The target is a DUF3768 domain-containing protein from Chromobacterium.

Target sequence: MNQLRTAELNDQLRAGLPFSTPGLGQVCCTPGFNALADPDRFFTAVRDFSVFQIGNDPYLEHDFGQVEIDGDTVFWKIDYYALDGEQGSAAPWDATQTRRVLTLMLAEEY

Starting nanobody, numbered sequentially along the chain: DVQLVESGGGLVHPGGSLRLSCAASGRPLSVFDMGWFRQAPGKDREFVAAIFKSGGSTYYADSVQGRFTISRDNDKNSVYLQMNSLKPEDTAVYYCAALAYERVGNEPTYKNYWGRGTQVTVSS

A model of the two together, with the target as the first chain:
């Protein structure tokens, strides 16, 4: 049940790309990602990502993936911090206790 | 840096239509990706629609696809949300959002700007 709620919050944050969503999470893009010629195509592809398998999503949290467009590979991941920003969240399924960060990056920046 | 003011909210019956406007000032709208979010009482703010600055591509939350249309008018420095076939579950405060790339310290990130919101109520 906590895994399902965590995945729901992660999916909700992804659905708002490229915008951060107040009360839910922040979106960060790395320098390599920002240098891409057409980042909007990657935002669309990450929003639409649905290929979650046990090999890449063993905990069913929907917190990591990759997309490839025209030879460029982008990784995306969601990290969960406690509200102090220094420790990991004890309750990723609870947005009120978690600073959730979705990061988009080039594969070579991972 | 940029100010966003929403308008056009109101009370409407199910099946009705409304058009929301978001007027931007301070900077040209053309430099931002623009979007609409909404927040119902007691719920998290959620994404509704976006229009990208490059190419004007649009995308929508599944719950509004086919019923809502986002558009922009650079001459009026405004973005719009046409809402058709409204349902009670569309009742919320609707917020305009603008997104620009900025560095925050050493980390590059996109900065979000938000309007004050406009209330939409869909009720029998």
């Amino acid at each position: 049940m906590n895994q399902l709620r965590t995945a729901e919050l992660n999916d909700q944050l992804r659905a708002g790309l490229p915008f951060s969503t107040p009360g839910l999470g922040q979106v960060c893009c790395t320098p390599g990602f920002n240098a891409l010629a057409d980042p909007d195509r990657f935002f669309t592809a990450v929003r639409d990502f649905s290929v979650f398998q046990i090999g890449n999503d063993p905990y069913l949290e929907h917190d990591f993936g990759q997309v490839e467009i025209d030879g460029d590979t982008v990784f995306w991941k969601i990290d969960y911090y406690a509200l102090d920003g220094e420790q990991g969240s004890a309750a990723p399924w609870d947005a009120t206790q978690t600073r959730r960060v979705l990061t988009l990056m080039l594969a070579e920046e991972y | 840096d940029v100010q966003l003011v929403e308008s056009g909210g109101g009370l409407v019956h199910p099946g009705g239509s409304l058009r929301l406007s978001c007027a931007a000032s301070g900077r040209p709208l053309s430099v931002f990706d623009m979007g609409w979010f909404r927040q119902a009482p007691g719920k998290d703010r959620e994404f509704v629609a976006a229009i990208f600055k490059s190419g004007g591509s649009t995308y929508y939350a599944d719950s509004v696809q086919g019923r809502f249309t986002i558009s922009r008018d650079n001459d009026k420095n405004s973005v719009y949300l046409q809402m058709n076939s409204l349902k009670p579950e569309d009742t919320a405060v609707y917020y305009c959002a603008a997104l620009a790339y900025e560095r925050v310290g050493n980390e590059p990130t996109y900065k979000n700007y938000w309007g004050r919101g406009t209330q939409v109520t869909v009720s029998s």

Every structure and binding effect we discuss is computed rather than measured.

## Step 1: Positions 35, 101 and 110

With glycine 35 to methionine, tyrosine 101 to threonine and tyrosine 110 to leucine, the binder is expected to bind far less tightly. In the parent, meaning our best design so far, Gly35 grazes target Phe19, Tyr101 meets target Asn34, and Tyr110 lies against target Cys29 and Phe43. The variant has no reliable pose, and we cannot single out a cause.

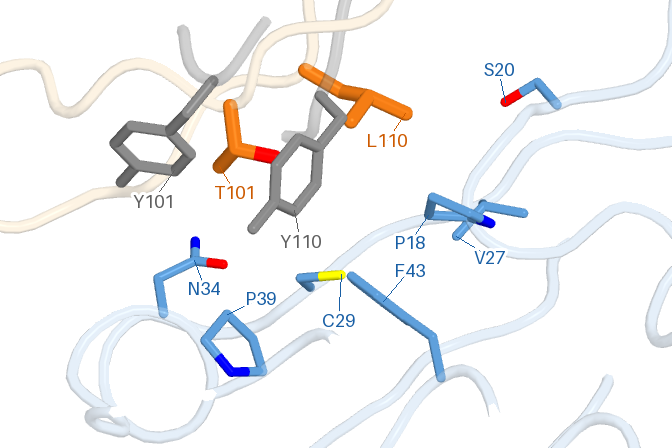
Tyrosine 110 to leucine and tyrosine 101 to threonine on the parent's pose, with old side chains gray, new ones orange, and target residues, including Cys29, Asn34 and Phe43, blue. Only one of the repeated predictions is pictured each time, with dashes for its possible hydrogen bonds; the text goes by what most predictions agree on, which may be fewer bonds.

## Step 2: Position 109

After threonine 109 to alanine, predicted binding remains comparable. Neither side chain at this CDR3 position keeps a lasting contact with the target, which probably explains the tolerance. We keep threonine.

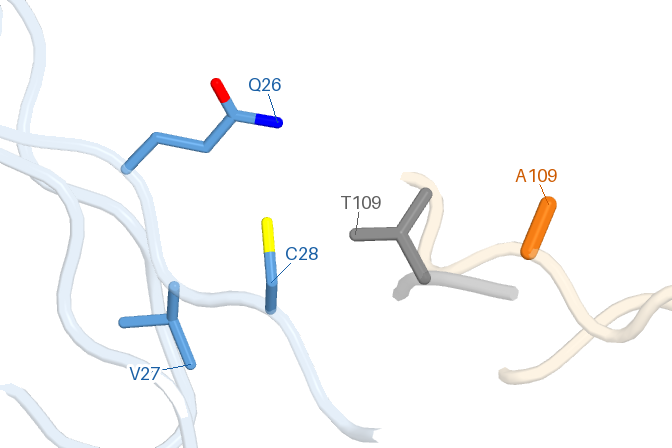
Threonine 109 to alanine, with target Gln26, Val27 and Cys28.

## Step 3: Positions 52 and 98

In silico, affinity falls far below the parent's with phenylalanine 52 to isoleucine and alanine 98 to proline. The parent's Phe52, in CDR2, rests against target Pro18 and Asp40, while its Ala98 just brushes target Phe19. No convincing complex emerges. Either losing the ring or constraining the base of CDR3 could be responsible.

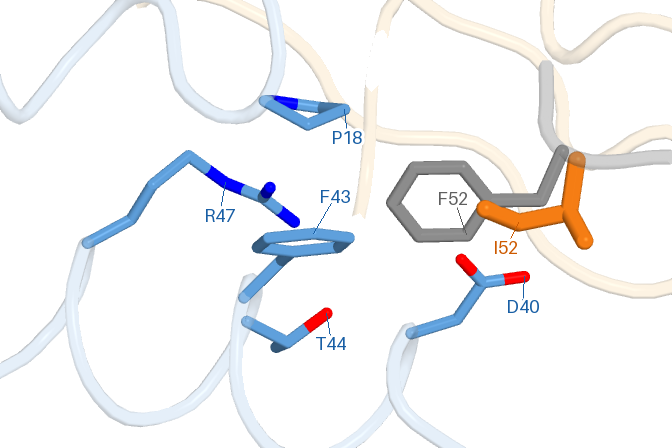
Phenylalanine 52 to isoleucine on the parent's pose, with target Pro18, Asp40 and Phe43.

## Step 4: Position 112

The asparagine 112 to proline change seems to hurt predicted binding badly. Asn112, in CDR3, touches target Phe19 and hydrogen-bonds to the backbone of target Ser20. Proline cannot donate a hydrogen bond and restricts the loop, which may be why the variant cannot be placed with confidence.

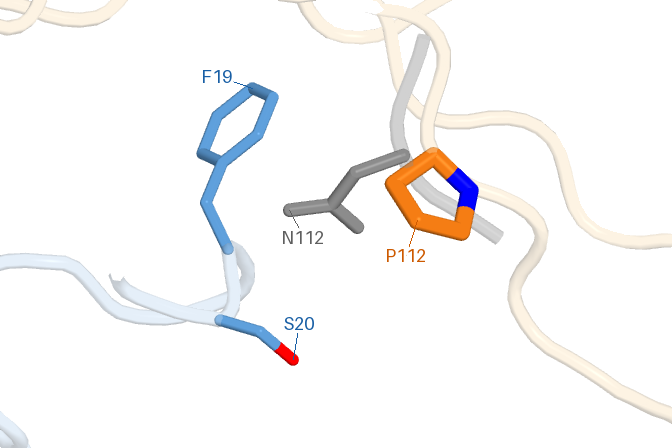
Asparagine 112 to proline, with target Phe19 and Ser20.

## Step 5: Position 35

With glycine 35 to isoleucine, the binder is expected to bind much less tightly. Glycine only skims target Phe19, so we might imagine a gap to fill, yet the variant has no dependable pose. Perhaps the absence of a side chain is what leaves room for the target's ring.

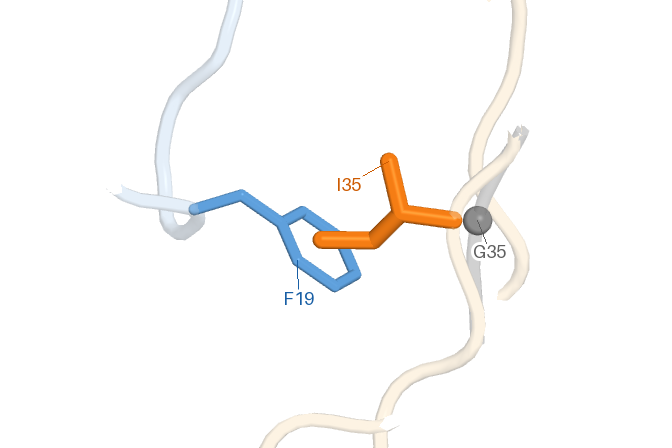
Glycine 35 to isoleucine on the parent's pose, with target Phe19.

## Step 6: Positions 99 and 112

After leucine 99 to threonine and asparagine 112 to glutamine, predicted binding improves. The smaller threonine keeps leucine's contacts with target Pro18 and Phe19. Glutamine, one carbon longer than asparagine, retains the Phe19 contact and the bond to the target's Ser20 backbone, and now also nestles against that serine.

Elsewhere, binder Ser54 gains a hydrogen bond to target Asp40, and target Pro18 trades binder Phe52 for Asp33. We cannot divide the credit, and both changes enter the new parent.

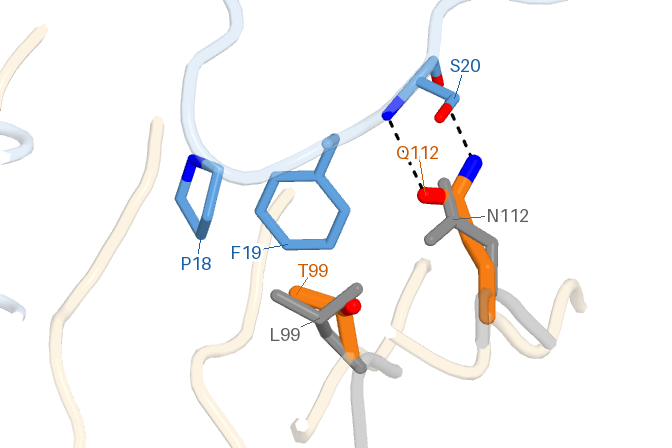
Asparagine 112 to glutamine and leucine 99 to threonine, with target Pro18, Phe19 and Ser20.

## Step 7: Position 112

In silico, the glutamine 112 to arginine variant's affinity declines sharply relative to the parent. Glutamine fits against target Phe19 and Ser20, whereas arginine yields no trustworthy pose. Arginine can donate hydrogen bonds too, so its length or charge is the likelier problem.

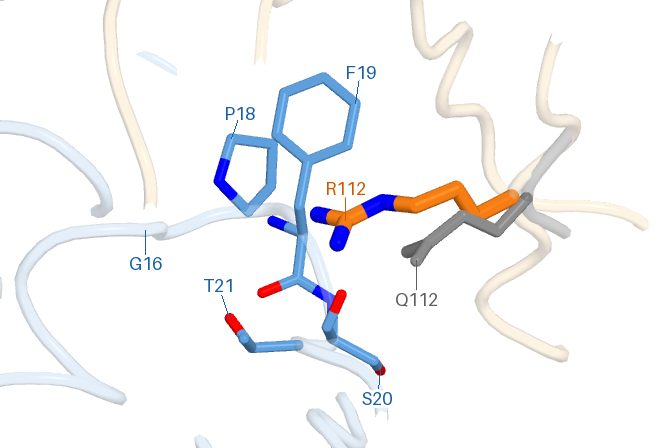
Glutamine 112 to arginine on the parent's pose, with target Phe19, Ser20 and Thr21.

## Step 8: Positions 59 and 98

Changing tyrosine 59 to threonine and alanine 98 to arginine seems to hurt predicted binding. Position 59 still meets target Arg47, position 98 still only brushes target Phe19, and binder Phe52 even regains target Pro18. The contacts do not explain this loss.

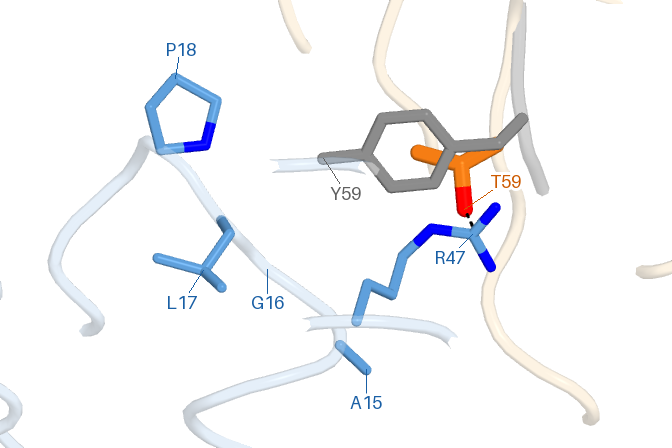
Tyrosine 59 to threonine, with target Pro18 and Arg47.

## Step 9: Positions 35 and 52

With glycine 35 to methionine and phenylalanine 52 to asparagine, we expect far weaker binding. The binder's placement becomes uncertain. Methionine may crowd target Phe19, while the small, polar asparagine may poorly replace a ring that lies against target Asp40 and Phe43.

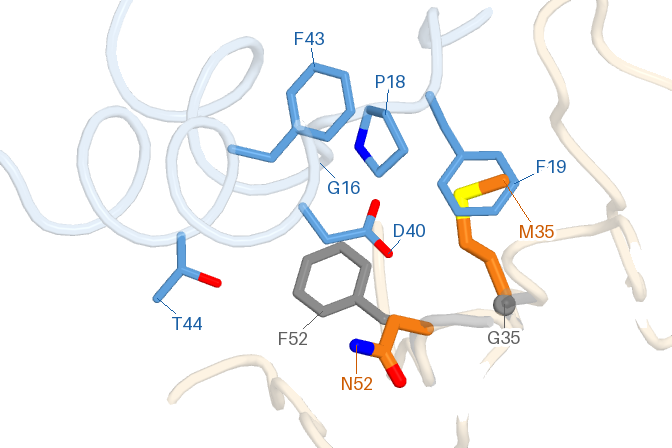
Phenylalanine 52 to asparagine and glycine 35 to methionine on the parent's pose, with target Phe19, Asp40 and Phe43.

## Step 10: Positions 33, 103 and 110

After aspartate 33 to leucine, arginine 103 to lysine and tyrosine 110 to asparagine, predicted binding deteriorates greatly. Leucine keeps the contact with target Pro18 and removes a negative charge near target Asp40. Position 103 has no stable contact either way.

Asn110, however, gives up target Cys29 and Phe43 and scarcely reaches Gln26, while binder Tyr101 shifts from target Asn34 to Phe43. Losing the aromatic cover over this hydrophobic patch is the likeliest cause, though it is not tested alone.

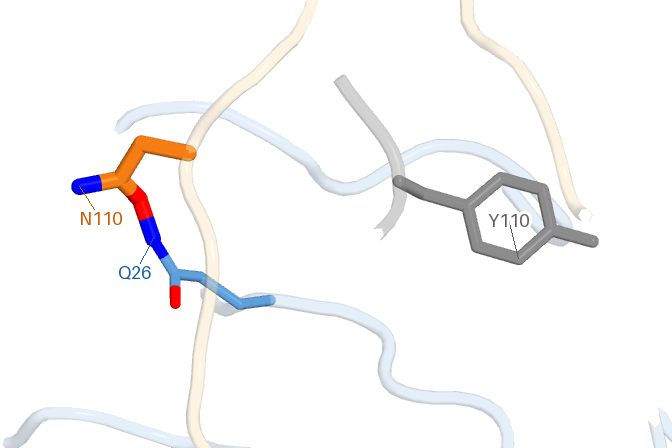
Tyrosine 110 to asparagine, with the parent laid onto the new pose, beside target Gln26.

## Step 11: Positions 35, 52 and 54

Computed affinity drops far below the parent's with glycine 35 to aspartate, phenylalanine 52 to leucine and serine 54 to threonine. Together these put a charge beside target Phe19, remove the ring against target Asp40 and Phe43, and add a methyl group to a hydrogen-bond partner of Asp40. No reliable pose remains, and any of them could contribute.

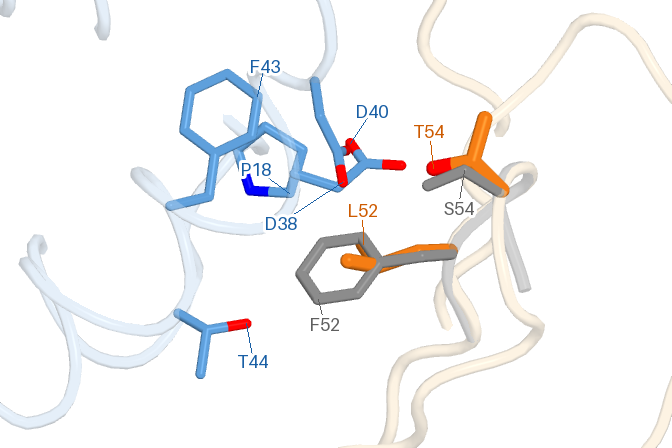
Phenylalanine 52 to leucine and serine 54 to threonine on the parent's pose, with target Asp38, Asp40 and Phe43.

## Step 12: Positions 35, 108 and 112

Changing glycine 35 to phenylalanine, proline 108 to tyrosine and glutamine 112 to asparagine seems to hurt modelled binding severely. The parent's Pro108 sits against target Pro31 and Asn34, but the variant has no settled placement. Asparagine at 112 bonds to target Ser20 in the starting design, so suspicion falls on the bulky new rings.

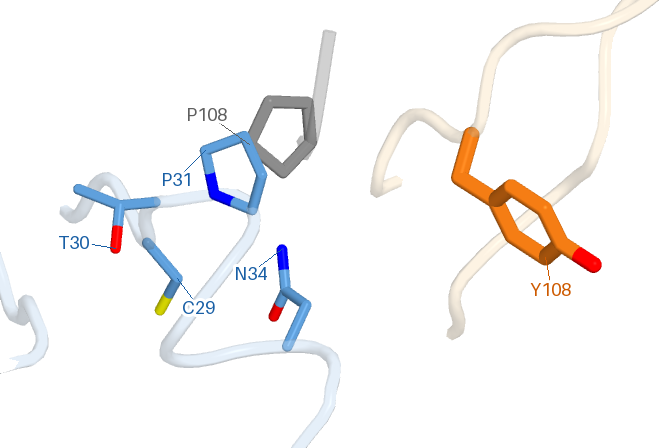
Proline 108 to tyrosine on the parent's pose, with target Pro31 and Asn34.

## Step 13: Position 35

With glycine 35 to aspartate alone, the binder is expected to bind far less tightly. The light touch on target Phe19 gives way to an uncertain pose. A charged side chain fares as badly here as hydrophobic isoleucine, suggesting a need for space or for glycine's backbone freedom.

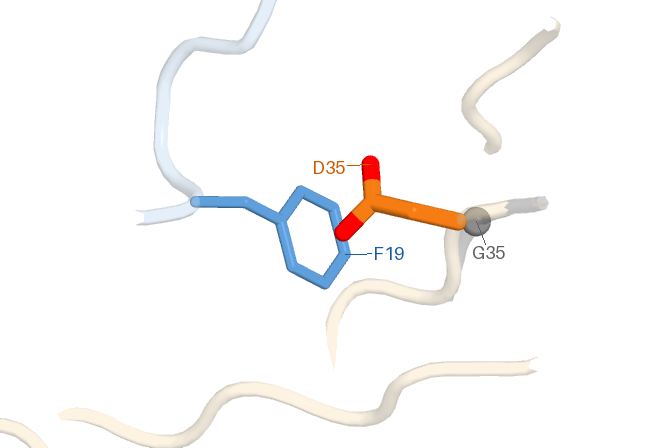
Glycine 35 to aspartate on the parent's pose, with target Phe19.

## Step 14: Position 52

After phenylalanine 52 to methionine, predicted binding remains comparable. Methionine keeps target Asp40 and exchanges target Phe43 for Pro18, while binder Tyr59 gains packing and a hydrogen bond with target Thr44. Gains and losses may cancel, and the parent keeps phenylalanine.

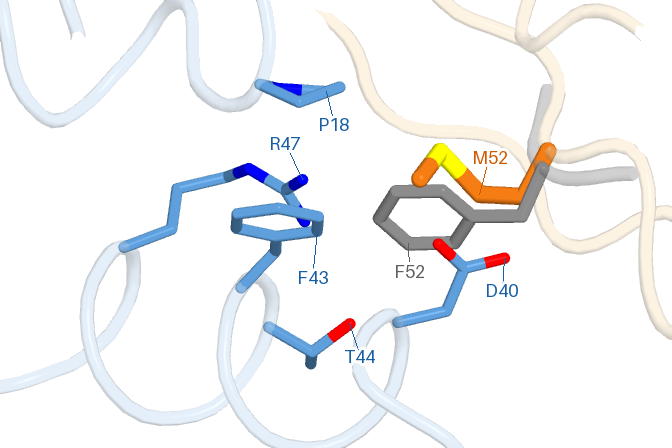
Phenylalanine 52 to methionine, with target Pro18, Asp40, Phe43 and Thr44.

## Step 15: Position 112

In silico, the glutamine 112 to glutamate variant's affinity declines relative to the parent. Glutamate hydrogen-bonds to both the backbone and side chain of target Ser20, but leaves Phe19. Binder Phe52 and Tyr110 also pick up target Pro18 and Asn34, respectively. Losing Phe19, or partly burying a charge, may outweigh these additions.

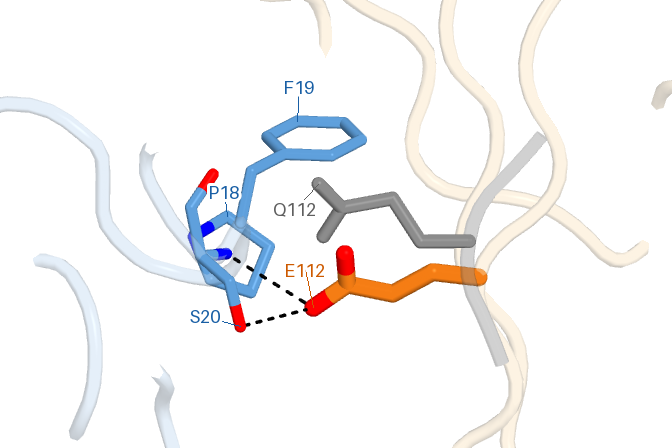
Glutamine 112 to glutamate, with target Pro18, Phe19 and Ser20.

## Step 16: Positions 53, 101 and 110

Changing lysine 53 to arginine, tyrosine 101 to leucine and tyrosine 110 to tryptophan seems to help predicted binding. Position 53 still only grazes target Asp40, and leucine preserves the contact with target Asn34. Tryptophan keeps target Cys29 and Phe43, extends to Pro39 and hydrogen-bonds to Asn34.

Its broad ring, with a nitrogen that can donate a hydrogen bond, plausibly suits this hydrophobic patch and its polar rim, though no variant isolates it. Binder Pro108 and Gln112 lose their packing against target Pro31 and Ser20, respectively. All three changes carry forward.

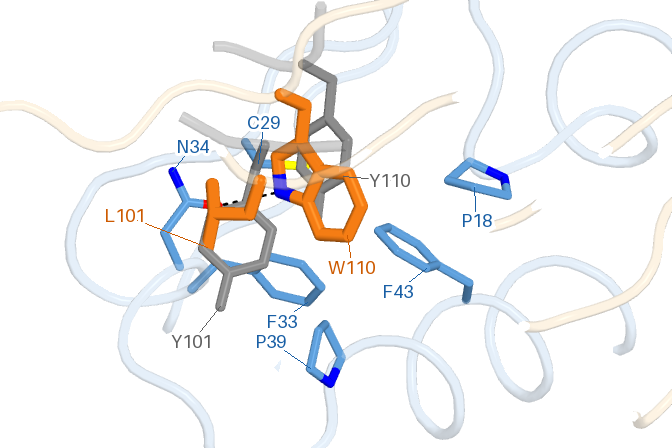
Tyrosine 110 to tryptophan and tyrosine 101 to leucine, with target Cys29, Asn34, Pro39 and Phe43.

## Step 17: Position 33

With aspartate 33 to histidine, the binder is expected to bind about as tightly. Histidine keeps target Pro18, adds Phe19, and replaces a like-charge pairing with a hydrogen bond to target Asp40. That looks favorable, so the contacts do not explain the tie. Aspartate stays.

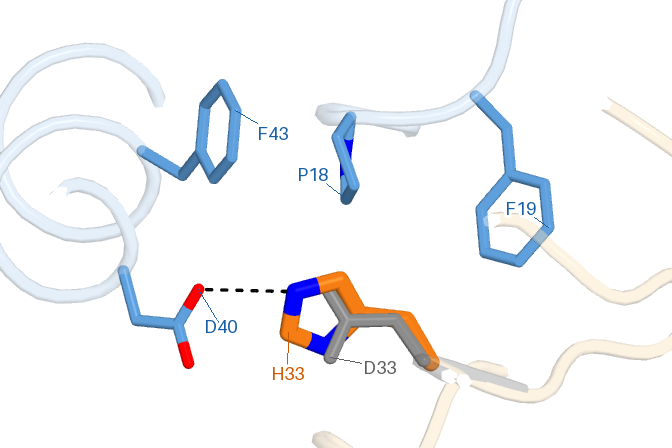
Aspartate 33 to histidine, with target Pro18, Phe19 and Asp40.

## Step 18: Positions 35, 50 and 108

After glycine 35 to leucine, alanine 50 to lysine and proline 108 to serine, predicted binding deteriorates steeply. In the parent, little Gly35 and Ala50 both border target Phe19, and the backbone of Pro108 hydrogen-bonds to target Asn34. The variant lacks a credible pose, perhaps through crowding around Phe19 or a looser CDR3.

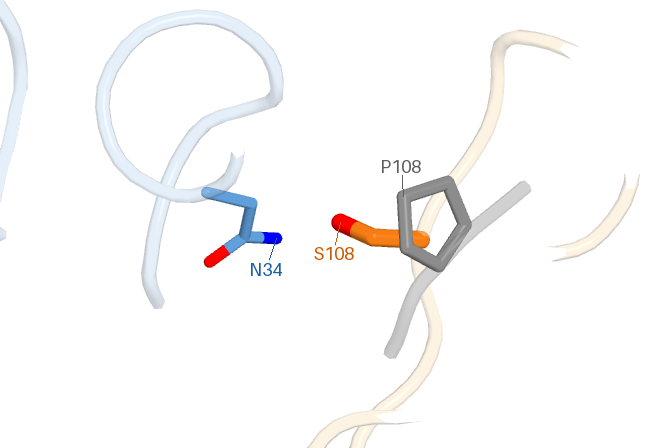
Proline 108 to serine on the parent's pose, with target Asn34.

## Step 19: Position 52

In silico, phenylalanine 52 to methionine improves affinity over the current parent. Here phenylalanine touches target Asp40 and Arg47, whereas flexible methionine reaches Pro18, Asp40 and Phe43 together. Binder Tyr59 again gains packing and a hydrogen bond with target Thr44.

Recall that this change is neutral in step 14, where it sacrifices Phe43. The changes from step 16 may have altered its surroundings. We keep methionine.

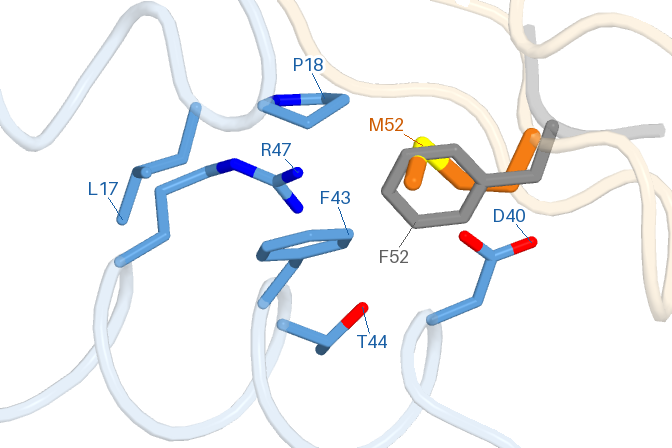
Phenylalanine 52 to methionine, with target Pro18, Asp40, Phe43 and Arg47.

## What this target wants

The best design comes from step 19 and is predicted to bind far better than the start. It carries Met52, Arg53, Thr99, Leu101, Trp110 and Gln112.

Final sequence: DVQLVESGGGLVHPGGSLRLSCAASGRPLSVFDMGWFRQAPGKDREFVAAIMRSGGSTYYADSVQGRFTISRDNDKNSVYLQMNSLKPEDTAVYYCAATALERVGNEPTWKQYWGRGTQVTVSS

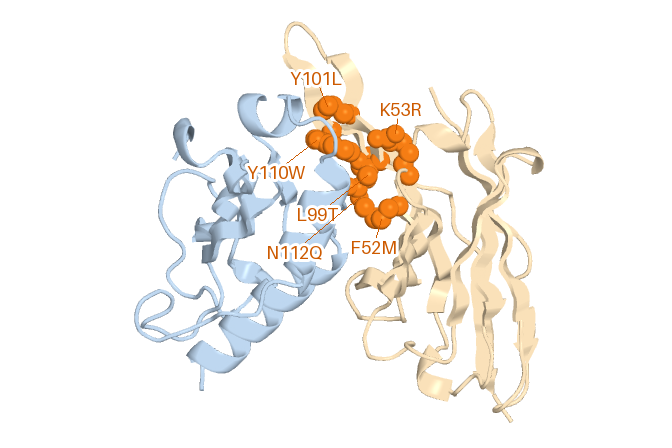
The final complex, with the target pale blue, the binder pale orange, and side chains that differ from the start as orange spheres.

The predictions favor a binder that surrounds target Phe19 without crowding it. Binder Phe37, Ala97, Thr99 and Gln112 supply the contacts, while position 35 stays glycine. At 112 they favor a neutral amide that reaches both Phe19 and the target's Ser20 backbone. Framework aromatics flank this site, with Phe47 against target Ala15 and Gly16, and Trp114 against target Pro22.

Around target Phe43, they favor a large aromatic at binder position 110 and, in the final setting, methionine at 52. Hydrogen bonds line the edges, from binder Ser54 to target Asp38 and Asp40, from Tyr59 to target Thr44, and from Trp110 and the Pro108 backbone to target Asn34.

They argue against adding a side chain at 35, against proline or a charge at 112 and, less certainly because other changes came along, against shrinking 110 or putting shorter side chains at 52.